Target, a CARD domain-containing protein from unclassified Gammaproteobacteria: MLMKLIRGGKRTASINEQDWRFVQQGLNQCLASGFITEAERRRIMKYLETNERVEVAVRSLMTGSRSVNSFILSLLQAADDSQLRNDS

Starting binder, a 118-residue nanobody: QVQLVESGGGLVQAGGSLRLSCAASGSTITDYTIGWYRQAPGKERELVAAIDGGDGTIYYADSVKGRFTISRDNAKNTVYLQMNSLKPEDTAVYYCAALDNDTRTKYWGQGTQVTVSS

Folding the sequences together gives this model.
């Protein structure tokens, strides 16, 4: 089942429901431990909600990560990198 | 339980370099994600760079990308932060922290002061 991400009442992307739950669970764990701040969580969420190829990006990073922490680091880096490209 | 000791901080002129070390004992860094954080007066602590001790995944904050390099030496159980092209806005207390990849327990070092003068 694909989950549809909606922003401002318009569909932006789709992601597998299990992958979305894994992302949210990882974010919650890292936030609770203090590994990331709420500001960093929001940057990751903005990236996920606005990425037209979010499922591919998430699956790629999941495959490359040995741990939830590594996965969340990779997401944070992807989020920051996409913001730099948009600013330039 | 892992214990972390930072070293390498100090006073340096803008444009200069410092290398911070985070030496771990009591446990191997391969089981942890090690992050360097900094906190300037009146500001919230921020993640500057991180490395997973097992798979080597690396993160850099935008403000330091291209200037700072995080690395690890598993044999010495140590993580390093090479800071080049230092700016006054890099002035802060720098902390290393180890986040257990399984238990989510986080361990902090004592911090080391980095001061960059103009």
């Amino acid at each position: 089942m694909l989950m549809k991400l909606i922003r401002g009442g318009k569909r932006t992307a789709s992601i597998n429901e299990q992958d979305w739950r894994f992302v949210q669970q990882g974010l919650n764990q890292c936030l609770a431990s203090g590994f990331i701040t709420e500001a960093e969580r929001r940057r990751i969420m903005k990236y996920l909600e606005t990425n037209e190829r979010v499922e591919v990006a998430v699956r790629s990073l999941m495959t490359g990560s040995r741990s939830v922490n590594s996965f969340i680091l990779s997401l944070l880096q992807a989020a920051d990198d996409s913001q730099l490209r948009n600013d330039s | 339980q892992v214990q972390l000791v930072e070293s390498g901080g100090g006073l340096v002129q803008a444009g200069g370099s410092l290398r911070l070390s985070c030496a771990a004992s009591g446990s191997t860094i391969t089981d942890y994600t090690i992050g360097w954080y900094r906190q300037a007066p009146g500001k919230e602590r921020e993640l500057v760079a991180a490395i997973d001790g097992g798979d080597g995944t690396i993160y850099y904050a935008d403000s330091v990308k291209g200037r700072f390099t995080i690395s690890r030496d598993n044999a010495k159980n140590t993580v390093y932060l090479q800071m080049n092209s230092l700016k006054p806005e890099d002035t802060a207390v720098y902390y290393c922290a180890a986040l257990d990849n399984d238990t989510r327990t986080k361990y902090w070092g004592q911090g080391t002061q980095v001061t960059v003068s103009s």

The site is mostly helical, taking in target residues Q29, S33, E40 and R43 and a stretch from N69 to D81, with loop residues G34, F35, R66 and S67 alongside. Residues are numbered sequentially along each chain, not by an antibody scheme. All structures and outcomes are computational predictions, judged at the interface rather than measured. The starting binder serves as the current lead until a variant improves on it.

Trial 1 combines A50F and N101S, and predicted binding suffers. In the lead, A50 in CDR2 rests against target L73, while N101 in CDR3 touches target S67 and hydrogen-bonds to N69. The variant cannot be placed reliably, so its contacts are unknown. A phenyl ring may crowd L73, or serine may be too short to reach N69.

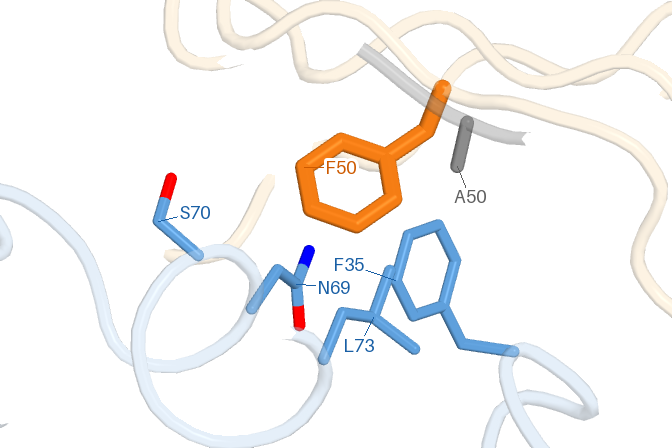
A50F near target F35, N69, S70 and L73, with the old side chain in gray, the new one in orange and target residues in blue. Only one of the repeated predictions is pictured each time, with dashes for its possible hydrogen bonds; the discussion ignores those that don't recur across predictions.

Trial 2 introduces I58L and R104S, and predicted affinity is about the same. CDR2 position 58 only grazes target Q77 with either side chain. In CDR3, S104 replaces arginine's contact with target Q29 by a hydrogen bond, while binder D52 loses its bond to target S70. Neither mutation is kept.

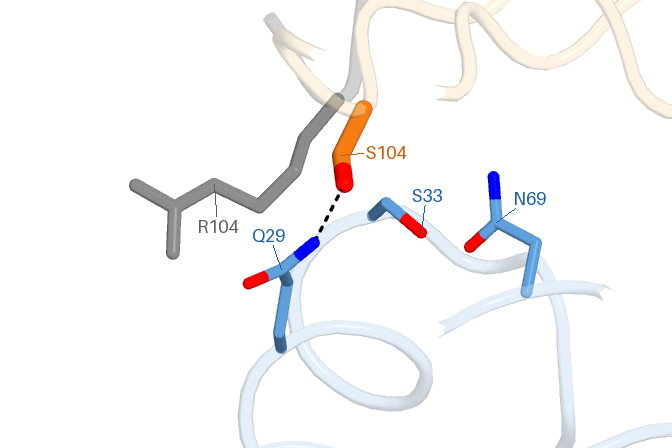
R104S near target Q29, S33 and N69.

In trial 3, T33Q gives weaker computed binding. T33 in CDR1 fits against target F35, N69 and L73. The variant has no dependable placement, but a plausible reading is that this space suits compact threonine better than a long, flexible amide.

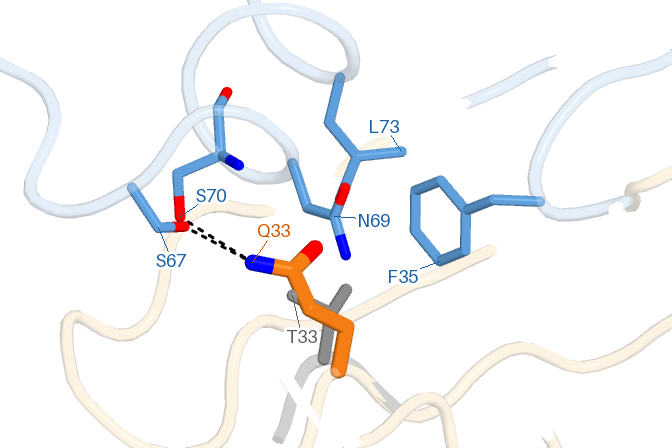
T33Q beside target F35, N69 and L73.

With D55W, the trial 4 variant is expected to fall short of the current lead. D55 in CDR2 lies against target R66 and hydrogen-bonds to its backbone and to S70. How the variant binds is uncertain, though a bulky indole is unlikely to reproduce the bonds of a small carboxylate.

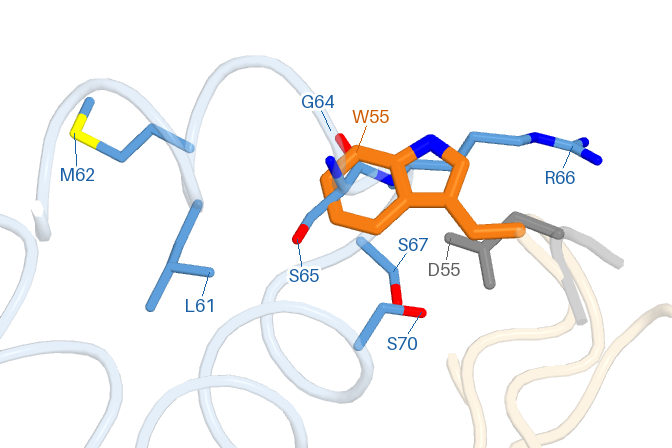
D55W near target R66, S67 and S70, with the variant laid onto the earlier design's pose.

Trial 5 makes T57Y, and predicted binding is essentially unaffected. T57 in CDR2 touches target S70, whereas tyrosine lies against L73 and S74. Elsewhere, binder T33 loses contact with L73, and binder D52 and Y59 lose hydrogen bonds to target S70 and R43, respectively. Gains and losses may cancel, and the lead is unchanged.

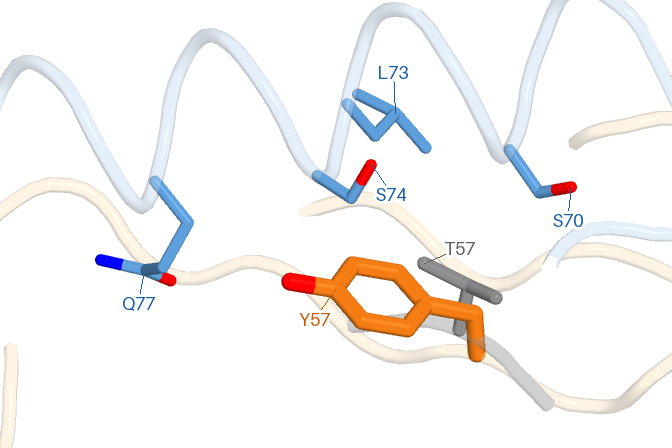
T57Y beside target S70, L73 and S74.

Trial 6 pairs D55Y with I58T, and predicted affinity worsens. No reliable complex emerges. Because I58 hardly reaches target Q77, the likelier cause is again an aromatic ring displacing aspartate's bonds to target R66 and S70, although this trial does not separate the mutations.

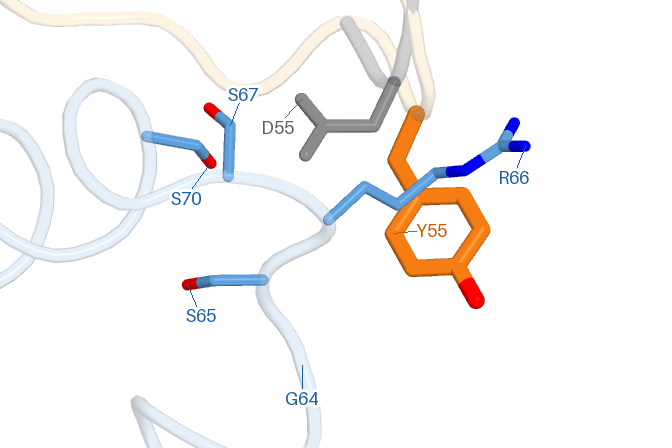
D55Y near target R66, S67 and S70.

In trial 7, D52E with N101D gives weaker computed binding. In the lead, D52 in CDR2 hydrogen-bonds to target S67 and S70, and N101 to target N69. The variant's position is unresolved. Glutamate may overshoot the serines, while aspartate removes a hydrogen-bond donor and adds negative charge nearby.

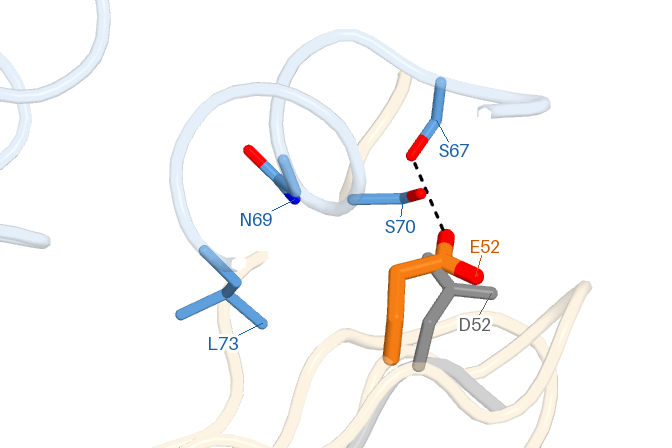
D52E near target S67, N69 and S70.

Given T33H and A50F, the trial 8 variant is expected to bind less well than the current lead. Both original residues are small and touch target L73, with T33 also meeting F35 and N69. The model cannot settle on a complex. As in trials 1 and 3, crowding is a reasonable inference.

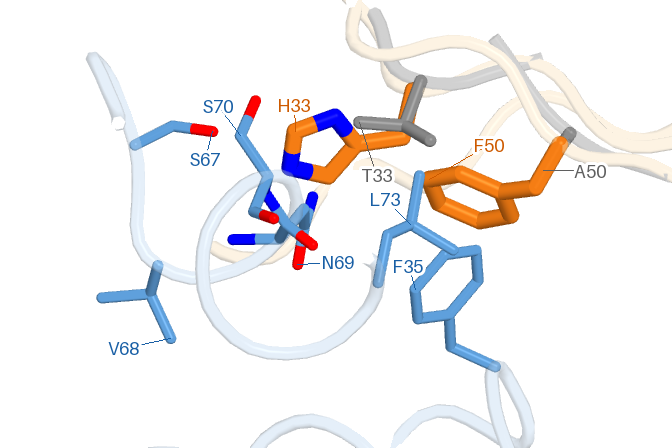
T33H and A50F near target F35, N69 and L73, with the variant laid onto the earlier design's pose.

Trial 9 combines A50G and Y59W, and predicted binding declines. Y59 in CDR2 lies along target L73, L76 and Q77 and hydrogen-bonds to R43 and D80. Tryptophan lacks its hydroxyl, and glycine removes the methyl group that meets L73. Either could matter, and there is no trustworthy placement to distinguish them.

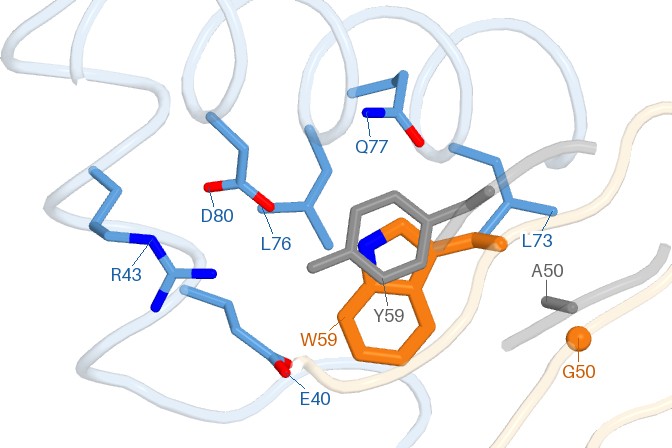
Y59W and A50G near target R43, L73, L76, Q77 and D80.

Trial 10 introduces K106P, and predicted affinity improves. K106 in CDR3 touches target G34 and hydrogen-bonds to its backbone, whereas proline only brushes S33. Binder L99 also loses a contact with target N69. The contacts do not explain the gain, though proline might stiffen the base of CDR3. This variant becomes the current lead.

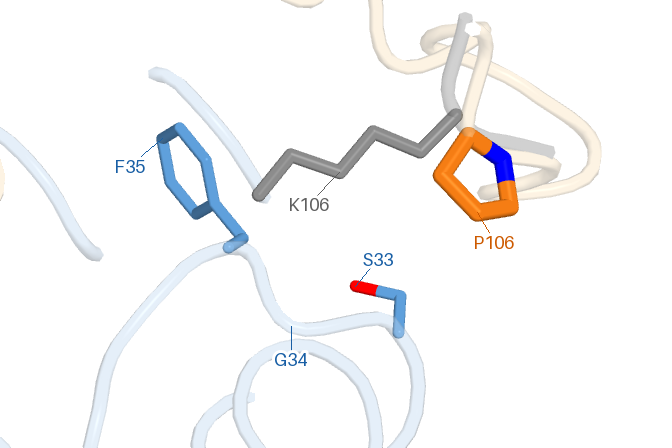
K106P beside target S33, G34 and F35.

In trial 11, D52N with R104S gives tighter computed binding. In the current lead, D52 touches target S70 but hydrogen-bonds only to S67. N52 bonds to both, and binder T57 gains a bond to S70. S104 still touches target Q29 but gives up arginine's hydrogen bond to it and contact with V68. An amide that both donates and accepts bonds may suit the serine pair, and R104S brought no gain alongside I58L in trial 2, but D52N is not tested alone. Both mutations are carried forward.

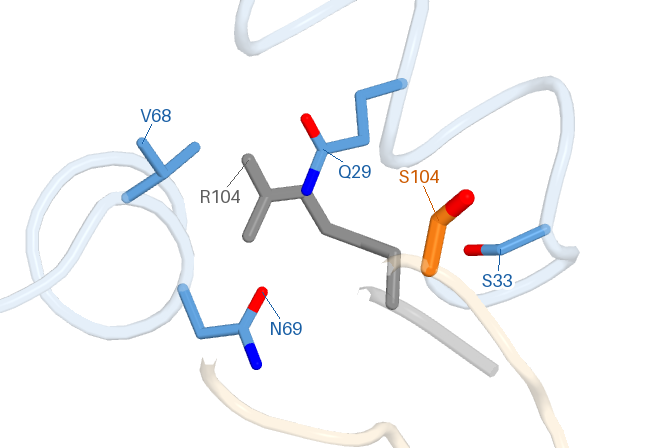
R104S near target Q29, S33, V68 and N69.

With T57L and P106H, the trial 12 variant is expected to fall far short of the current lead. Leucine keeps threonine's contact with target L73 but loses its contact and hydrogen bond with S70. Histidine adds a bond to the backbone of target S33 and touches G34, while binder Y60 loses its backbone bond to target Q77. Since position 57 tolerated tyrosine earlier, size alone is an unlikely explanation. Loss of the hydroxyl, the proline or both may be responsible.

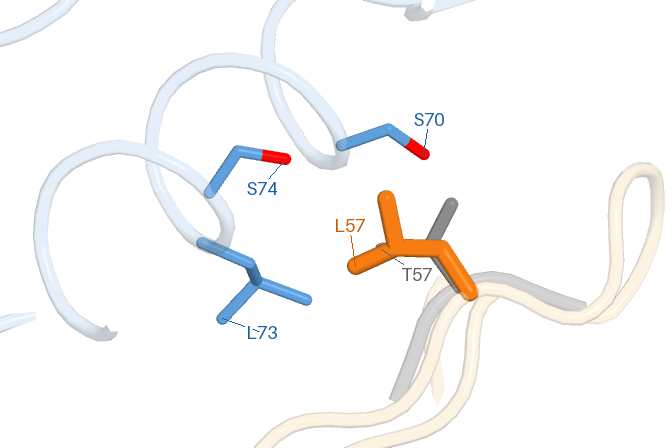
T57L beside target S70, L73 and S74.

Trial 13 makes L99I, and predicted binding improves. Both residues at this CDR3 position lie against target F35 and hydrogen-bond to N69 through their backbone. The unchanged contacts leave the gain unexplained, although β-branched isoleucine may fit the ring better or steady the loop. L99I joins the current lead.

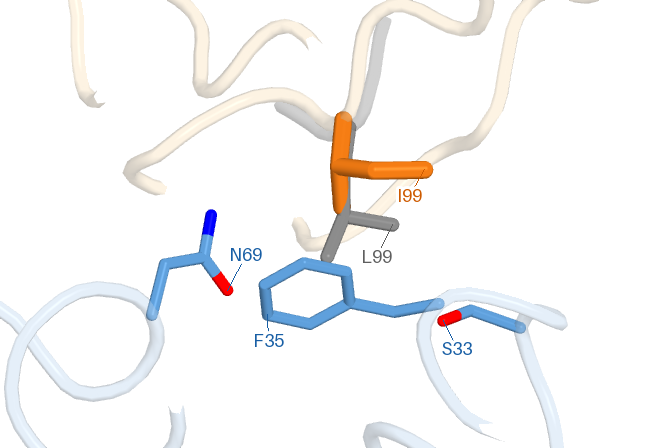
L99I near target S33, F35 and N69.

Trial 14 pairs I99Q with N101Y, and predicted affinity drops sharply. Q99 still touches target F35 and gains a hydrogen bond to S33, while Y101 rests against S67. However, both positions lose their bonds to target N69, as does binder T33. Binder T57 also loses its bond to S70 and contact with L73. A bond gained from binder D55 to the R66 backbone appears not to offset the disruption around N69.

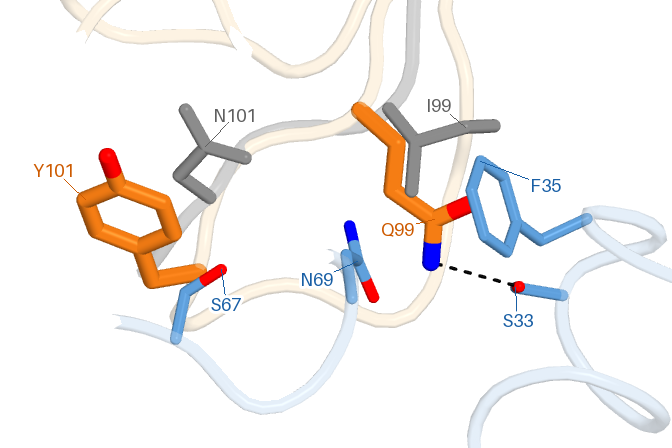
I99Q and N101Y near target S33, F35, S67 and N69.

In trial 15, Y59I gives much weaker computed binding. Isoleucine keeps contact with target L73 and Q77 but loses L76 and the hydrogen bonds to R43 and D80. The binder shifts, drawing its T33 and framework Y37 away from target F35, although new backbone bonds form from CDR3 to target Q29 and N69. A shorter, purely hydrophobic side chain seems unable to anchor this position.

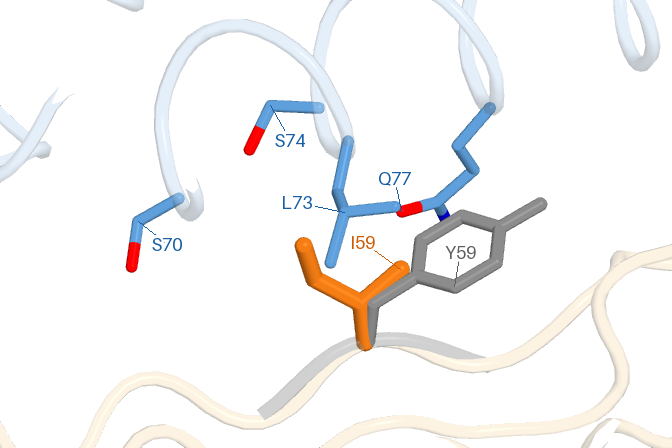
Y59I near target L73, S74 and Q77, with the old binder laid onto the new pose.

Given Y59Q, the trial 16 variant is expected to bind far less well than the current lead. Of tyrosine's partners, glutamine retains only target L73. The binder again shifts, losing the T33 and Y37 contacts with target F35 and the backbone bond from framework L47 to target E40. Taken with the isoleucine and tryptophan variants, this suggests that the site needs tyrosine's combination of a ring and a terminal hydroxyl.

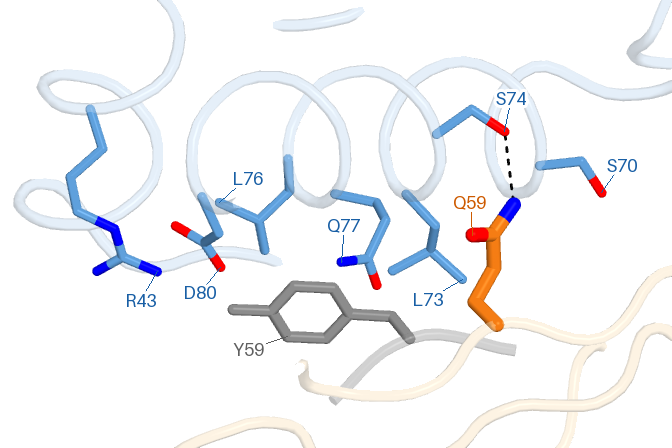
Y59Q near target R43, L73, L76, Q77 and D80.

Trial 17 combines I99K and N101Q, and predicted binding suffers greatly. K99 touches target F35 and N69 and hydrogen-bonds to N69. The longer Q101 loses asparagine's bond to N69 and only skims it and S67, and binder S104 loses a bond to target Q29. A charge beside F35 and a misplaced amide are both plausible causes, and the lead is retained.

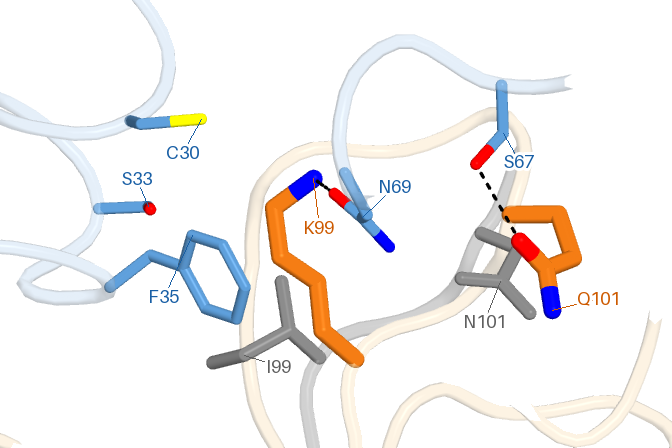
I99K and N101Q near target F35, S67 and N69.

The best design overall is the trial 13 variant, carrying D52N, L99I, R104S and K106P. It is predicted to bind far better than the starting nanobody, with moderate confidence in the modelled interface.

Final sequence: QVQLVESGGGLVQAGGSLRLSCAASGSTITDYTIGWYRQAPGKERELVAAINGGDGTIYYADSVKGRFTISRDNAKNTVYLQMNSLKPEDTAVYYCAAIDNDTSTPYWGQGTQVTVSS

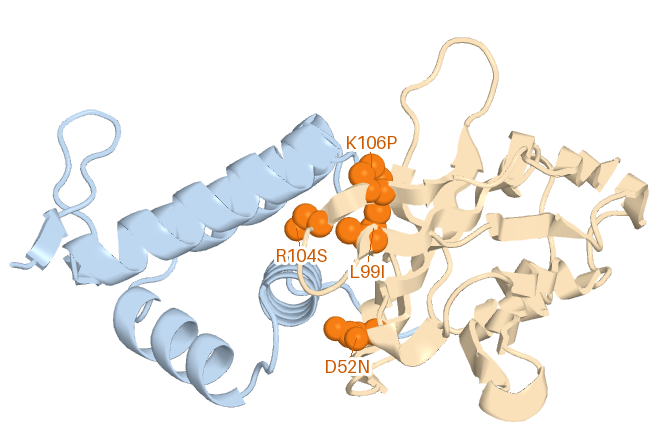
The final complex, with the target in pale blue, the binder in pale orange and side chains that differ from the start as orange spheres.

For this target, the predictions favor tyrosine at binder position 59, lying along target L73, L76 and Q77 and bonding to R43 and D80. They favor small residues, T33 and A50, against the hydrophobic surface of target F35 and L73, with isoleucine at 99 beside F35. Short polar side chains suit the rest: N52, D55 and T57 around target S67 and S70, and N101 at target N69. Proline is preferred at 106, while 58 and 104 appear more permissive. The framework also contributes, through Y37 at target F35 and a salt bridge from K65 to target D81.

The predictions argue against replacing Y59, enlarging 33 or placing aromatics at 55. On the less direct evidence of paired mutations, they also disfavor a ring or glycine at 50, glutamate at 52, leucine at 57, histidine at 106, long polar residues at 99 and replacements for N101.